Researcher: The target is bacterial ribosomal RNA large subunit methyltransferase E: MAYNRKDSYYQQAKAEGYRSRAAFKLKELEQKFSLLRPGARVLDLGCWPGGWVQVAAKRVGPKGKVVGIDLVRTEPLPHPQVSLFEGDVRDEEILQQAEEIAGGKFDVVISDMSPKHTGIKEVDQAGTAHSVELAFWVSTQVLKSGGALLVKAFPSGDLDRFLPELKQSFKRFQRIGLKSTRKTSKEFYICCSGYSPKNTDCDRQ

The starting nanobody, numbered sequentially along its chain, is: QVQLQESGGGLVQAGGSLRLSCAASGSTSTFLFSTWYRQAPGKQREWVATMFLFGSIFYASSVEGRFTLSRDNAKNTVYLQMNSLKPEDTAVYYCNLLQLGVNYWGQGTQVTVSS

Predicted complex (target, then binder):
Amino acid sequence: MAYNRKDSYYQQAKAEGYRSRAAFKLKELEQKFSLLRPGARVLDLGCWPGGWVQVAAKRVGPKGKVVGIDLVRTEPLPHPQVSLFEGDVRDEEILQQAEEIAGGKFDVVISDMSPKHTGIKEVDQAGTAHSVELAFWVSTQVLKSGGALLVKAFPSGDLDRFLPELKQSFKRFQRIGLKSTRKTSKEFYICCSGYSPKNTDCDRQ
Amino acid sequence: QVQLQESGGGLVQAGGSLRLSCAASGSTSTFLFSTWYRQAPGKQREWVATMFLFGSIFYASSVEGRFTLSRDNAKNTVYLQMNSLKPEDTAVYYCNLLQLGVNYWGQGTQVTVSS
């Protein structure tokens, strides 16, 4: 964690106009999974300072939509397909506004959140499983059928107890570690696709 | 298969309290998300509160500080304690439990808060 913050990825991000080296994590994930297609609607959870939004905006193009939400204000970006909200992803009104601005439910939910960045005391104290849980909960609200969830995770027993719910809600489940991850980090990413939840009441058959 | 039985609704004066229960049968595992929604006549269904697998609880701003969500795993039951009730809280309250990719819904319980 205290290693040189200006490593080669940091310098490359600055040279290419990205707001953070995290941009290269999403570029690497895109090479593997190809989730951010032209015209797609993308929701970025915990978007500050905007590196993932920059990558997503380029990938989805001018006919797509990228909505970013963070508790911290994210400086505006010069892309008409981008909308940024300062707000709490737990707030259903914020999620409804995000869906309205996007013009419908999202094709992809992406999250690089960690417990230190959620601002939720219980989540921040309980570890990274809760960040995955939060990103999935948001997905149950705004992700369209067939959509994808891409989320940062850290190994833990709590995460392992949670994973069956992801595997049952999505047709595909994959995990990956990235070359762009700092050597001092145990982070990895979970990519779920083919969102297909089921309902059992008379209004939800 | 999980089946849900909601109870605890009724008529109450403004400022009063009710405790709603959502009892699940047929399930042996803990619920991933335990959620209450409500729907007033002529309005869209509104999210009220959600409890996550690991105990984090989130409330709609309209009920935060007045409603408390809790769970008794031994009874497979989720509770919504509703205090300082207002006429605006009048609605049918629905329980939703997510488990292993399936959203289970109850039939709803009516809460009516009179002035």

All structures and binding changes here are computed predictions, not measurements.

Would F58D, in the binder's CDR2, strengthen its grip on the target?

Modeller: Yes, it is predicted to strengthen binding, and this variant becomes the incumbent. F58 only packs against target R90. Aspartate keeps that contact, adds a salt bridge to R90 and hydrogen bonds to target H130, so a carboxylate seems to suit this polar patch better than a ring. Elsewhere, binder R45 gains a salt bridge to target E92, while binder L98 and L100 each lose some packing.

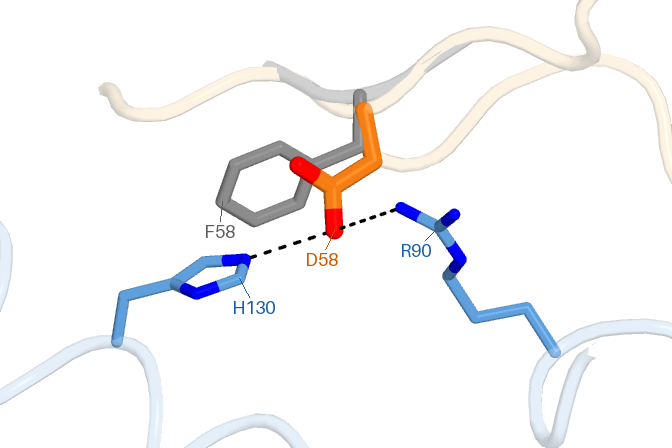
F58D beside target R90 and H130, with the old binder laid onto the new pose, the old side chain gray, the new one orange and target residues blue. The close-ups each come from a single predicted structure, whose polar contacts are dashed; the description keeps to bonds found in a majority of the models.

Researcher: Assess whether S56D, also in CDR2, damages binding.

Modeller: It does; predicted binding suffers badly, and the binder finds no reliable placement. S56 only grazes target H130. Aspartate is larger and charged, so it may crowd the site or repel target E133, though there are no new contacts to confirm either.

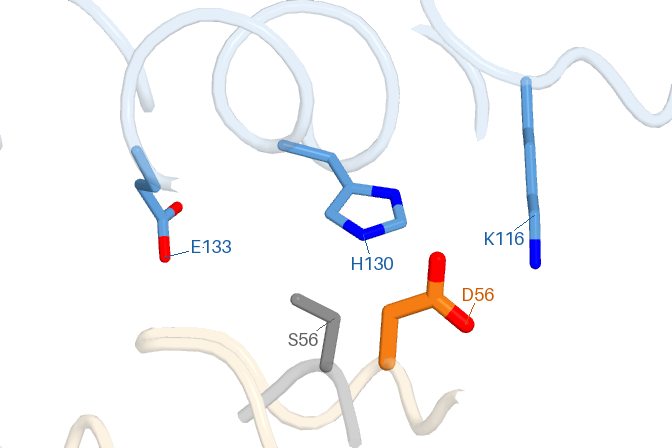
S56D with target K116, H130 and E133.

Researcher: Should a variant with T50I in CDR2 and G101P in CDR3 bind worse than the incumbent?

Modeller: No, it should bind better, and both mutations carry forward. T50 packs against target W137, and isoleucine reaches target R90 as well. G101 only brushes target S169 and K198, whereas proline rests against K198. Binder W47 also gains a hydrogen bond to target D91, although it and F52 lose contact with target W137. Extra nonpolar surface at 50 and a stiffer CDR3 could each help, but their shares can't be separated.

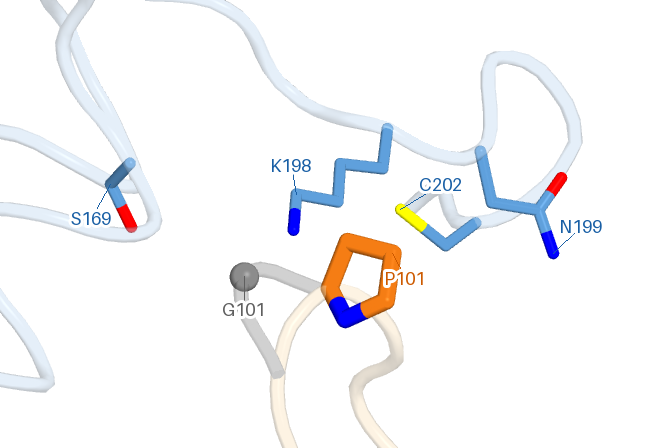
G101P with target S169, K198, N199 and C202.

Researcher: Is this binder improved by D58F, which restores the original residue?

Modeller: It appears not; predicted binding worsens sharply, with no dependable pose. Phenylalanine can form neither the salt bridge to target R90 nor the hydrogen bond to target H130. The starting design does dock with F58, so the incumbent seems to have come to rely on those polar links.

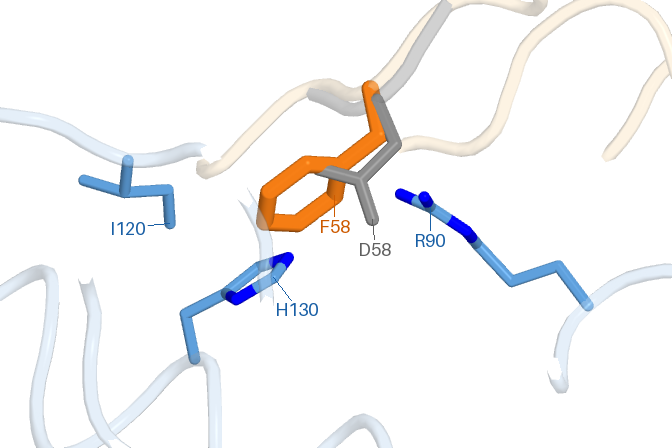
D58F laid onto the earlier design's pose, with target R90, I120 and H130.

Researcher: Any binding benefit from P101L in CDR3?

Modeller: None. It's a large predicted liability, and the binding arrangement becomes uncertain. Proline sits against target K198 and restricts its own backbone. Leucine is also nonpolar, but it projects farther and frees the backbone, so shape may matter more here than hydrophobicity.

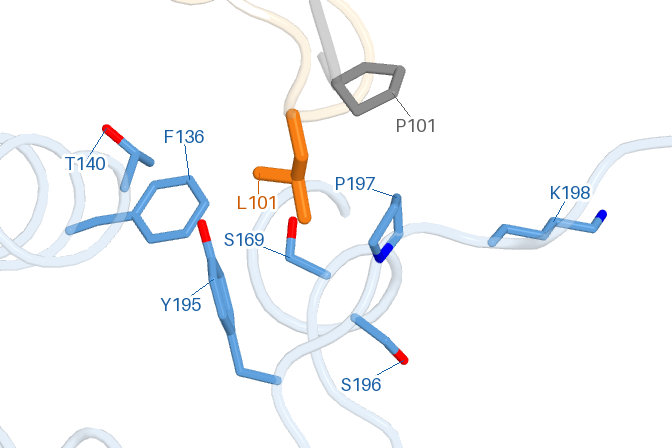
P101L with nearby target residues, including S169, P197 and K198.

Researcher: Would S56D and D58F together tighten the grip?

Modeller: No, the predicted grip is far weaker, with no credible docking. The pair removes the carboxylate that engages target R90 and H130, and puts one where serine only skims H130. Each is also harmful alone. Moving the charge along CDR2 preserves net charge but apparently not the geometry it needs.

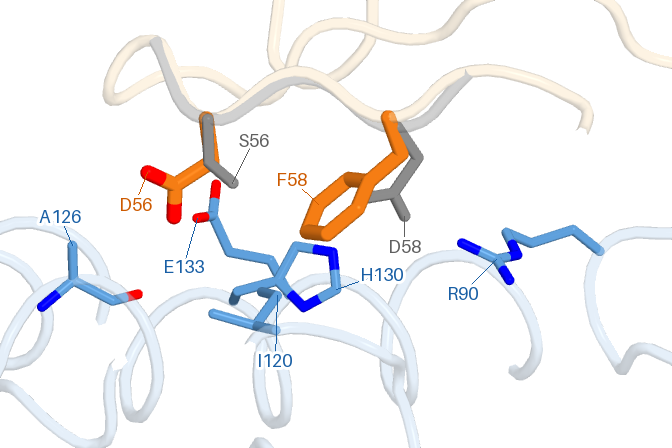
D58F and S56D laid onto the earlier design's pose, with target residues including R90, H130 and E133.

Researcher: Assess whether F33H in CDR1, combined with D58W, harms binding.

Modeller: It does, severely, in the prediction, and no trustworthy pose emerges. F33 lies against target E133, F136, W137 and F162, a largely aromatic surface that the smaller, more polar histidine may cover poorly. Tryptophan at 58 gives up the charge that pairs with target R90. Either could be responsible.

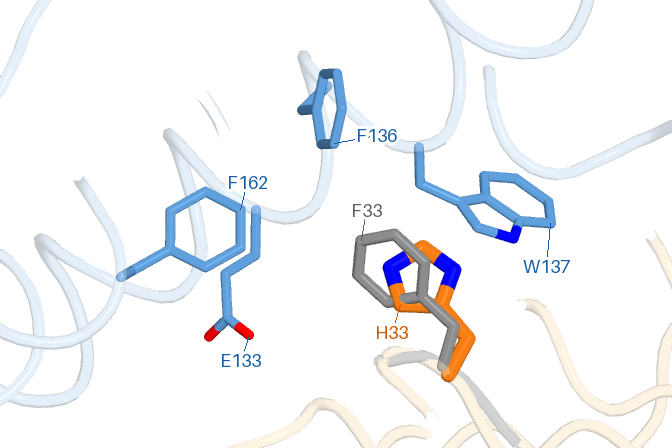
F33H laid onto the earlier design's pose, with target E133, F136, W137 and F162.

Researcher: Should we expect I50V with D58Q to bind worse than the incumbent?

Modeller: Yes, far worse, and the modelled complex doesn't settle. Valine shortens the side chain that spans target R90 and W137. Glutamine can hydrogen bond but cannot replace the salt bridge to R90. This fits a need for charge at 58, though the valine could also be to blame.

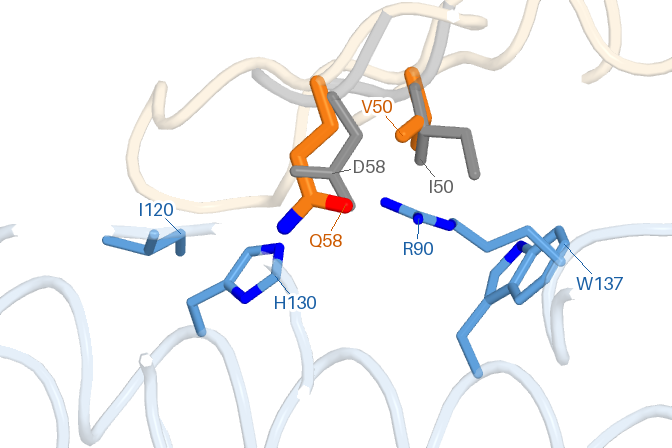
D58Q and I50V laid onto the earlier design's pose, with target R90, I120, H130 and W137.

Researcher: Is the binder improved by L53R in CDR2 together with P101L?

Modeller: It appears not; predicted binding worsens. Arginine keeps the backbone hydrogen bond from position 53 to target E133, and adds packing on target F162 and a salt bridge to target E165. Leucine at 101 leaves target K198 for S169 and P197. Since P101L alone has no reliable pose, arginine may partly offset it, but the pair still falls short of the incumbent.

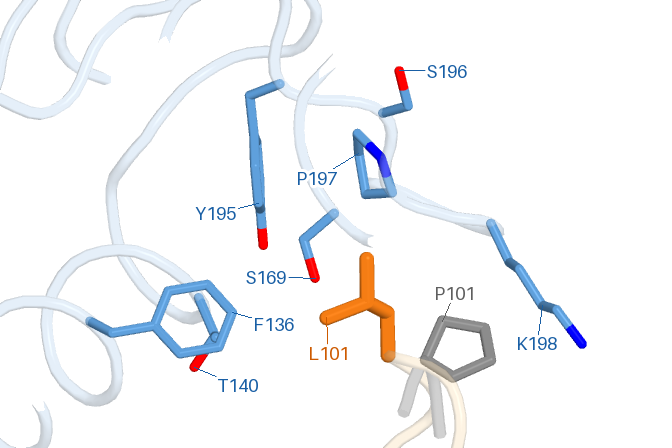
P101L with surrounding target residues, including S169, P197 and K198.

Researcher: Any binding benefit from F33Q with S56I?

Modeller: None. The pair is a major predicted liability, with no convincing placement. Glutamine removes the ring that meets target F136, W137 and F162, while isoleucine adds branched bulk where serine hardly reaches target H130. Both changes resemble earlier losses at these positions, but neither is isolated here.

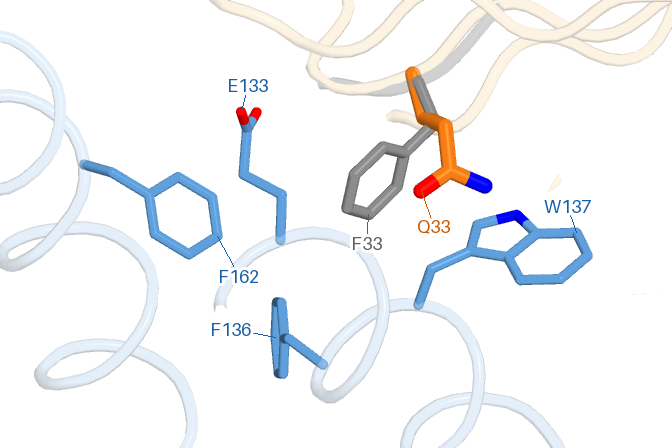
F33Q laid onto the earlier design's pose, with target E133, F136, W137 and F162.

Researcher: Would F52V in CDR2 and L100N in CDR3 strengthen the grip?

Modeller: No, they weaken the predicted grip. F52 covers target H130, E133 and L134, whereas valine reaches only E133. Asparagine at 100 trades packing on target F136 for a hydrogen bond to target S169. Binder L53 also loses its backbone bond to target E133. The new polar contact probably doesn't repay the lost nonpolar coverage.

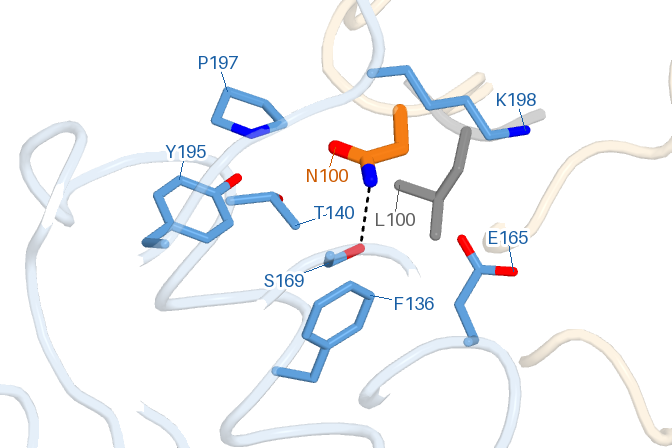
L100N with target residues including F136, T140 and S169.

Researcher: Assess whether F52I on its own damages binding.

Modeller: It does; predicted binding suffers greatly, and the pose shifts. Isoleucine still touches target H130 and E133, but exchanges L134 for F162. Binder I50 comes away from target R90 and W137, and binder W47 moves its hydrogen bond from target D91 to D88. The flat ring at 52 seems to seat CDR2 in a way that branched side chains don't reproduce.

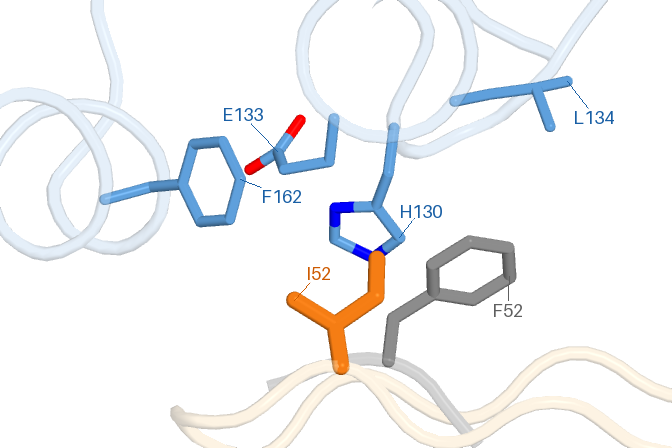
F52I with target H130, E133, L134 and F162.

Researcher: Should the P101W variant bind worse than the incumbent?

Modeller: Yes, it should bind much worse, and its position on the target is unresolved. Tryptophan replaces the compact ring against target K198 with a far larger one and releases the backbone. As with leucine, added bulk or lost rigidity could explain it.

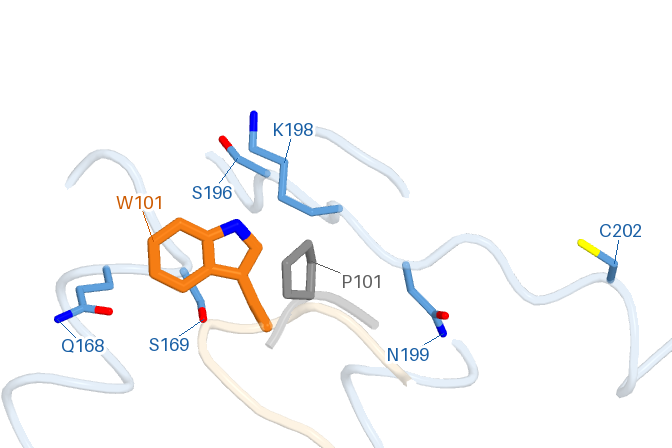
P101W with target residues including S169, K198 and N199.

Researcher: Is the binder improved by D58F paired with V102D in CDR3?

Modeller: It appears not; predicted binding falls steeply, without a reliable pose. Position 58 again loses its polar links to target R90 and H130, and V102 makes only glancing contact with target N199. D58F is this damaging alone, so we learn little about aspartate at 102 except that it offers no rescue.

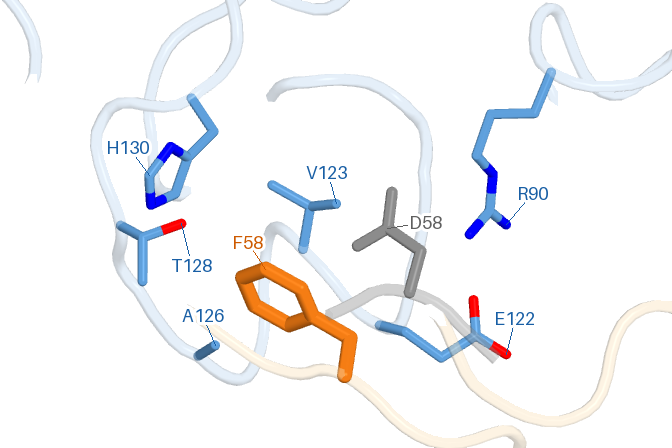
D58F with target residues including R90 and H130.

Researcher: Any binding benefit from I50L with L53I?

Modeller: No benefit and no harm are predicted, so the incumbent stays. Leucine at 50 still packs against target R90 and W137. Isoleucine at 53 keeps the backbone bond to target E133 and picks up target F162, while binder W47 loses its hydrogen bond to target D91. These swaps preserve size and nonpolar character, which probably explains the tolerance.

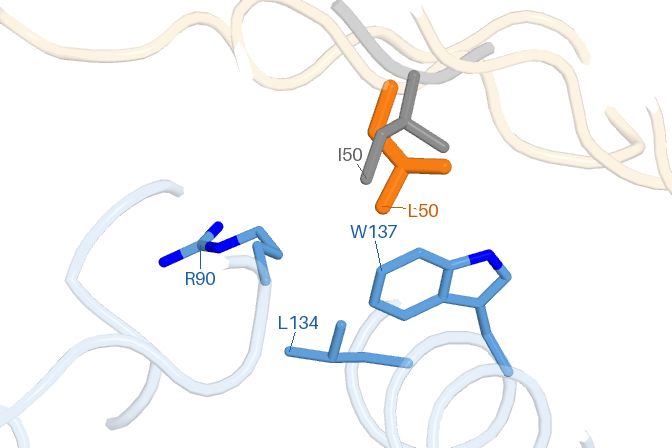
I50L with target R90, L134 and W137.

Researcher: Would L32W in CDR1 and V102Y in CDR3 strengthen the grip?

Modeller: Yes, they strengthen predicted binding, and this variant becomes the incumbent. L32 packs against target F136, F162 and E165, while tryptophan keeps only E165. V102 grazes target N199, and tyrosine has no consistent contact with the target. The contacts don't explain the gain, and neither mutation can be credited alone.

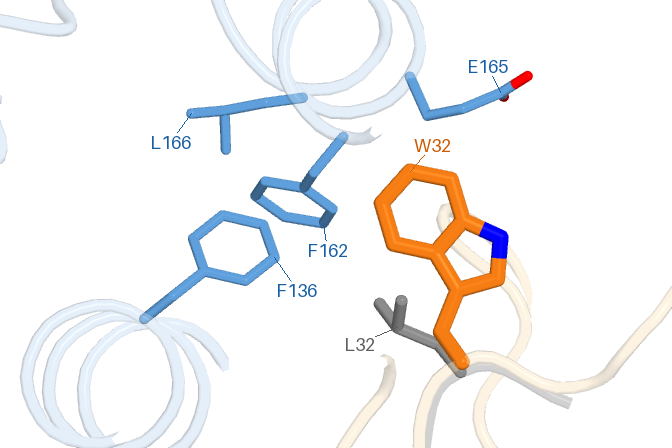
L32W with target F136, F162, E165 and L166.

Researcher: Which design comes out best overall?

Modeller: The one carrying L32W, T50I, F58D, G101P and V102Y. It is predicted to bind far better than the start, although its modelled interface is only moderately certain. Its sequence is: QVQLQESGGGLVQAGGSLRLSCAASGSTSTFWFSTWYRQAPGKQREWVAIMFLFGSIDYASSVEGRFTLSRDNAKNTVYLQMNSLKPEDTAVYYCNLLQLPYNYWGQGTQVTVSS

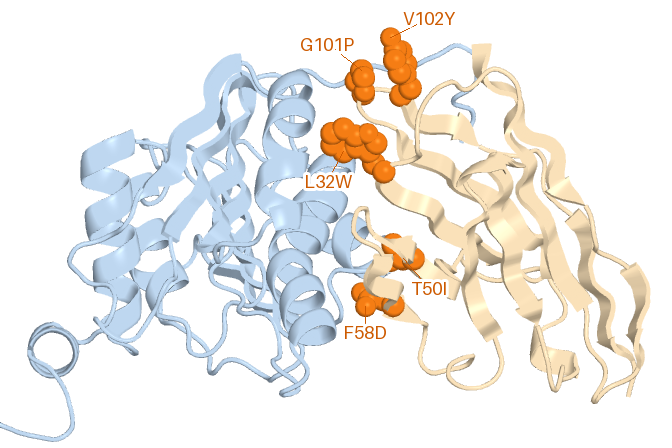
The final complex, with the target pale blue, the binder pale orange and side chains that differ from the start as orange spheres.

Researcher: What does this target want from a binder?

Modeller: The predictions favor a polar anchor beside a well-fitted nonpolar surface. The anchor is aspartate at binder 58, engaging target R90 and H130. Phenylalanine at binder 52 covers target H130, E133 and L134, and isoleucine or leucine at binder 50 spans target R90 and W137. Phenylalanine at binder 33 appears to suit target F136 and W137, though its replacements all come with a second mutation.

Around that core, the binder's L53 backbone bonds to target E133, its F54 meets target F162, and its framework R45 and W47 engage target E92 and D91. Compact proline is favored at binder 101, against target K198. W32 and Y102 help as a pair, for unclear reasons.

The predictions argue against removing the charge at 58, placing aspartate at 56, swapping the ring at 52 for a branched side chain, or putting a bulky residue at 101.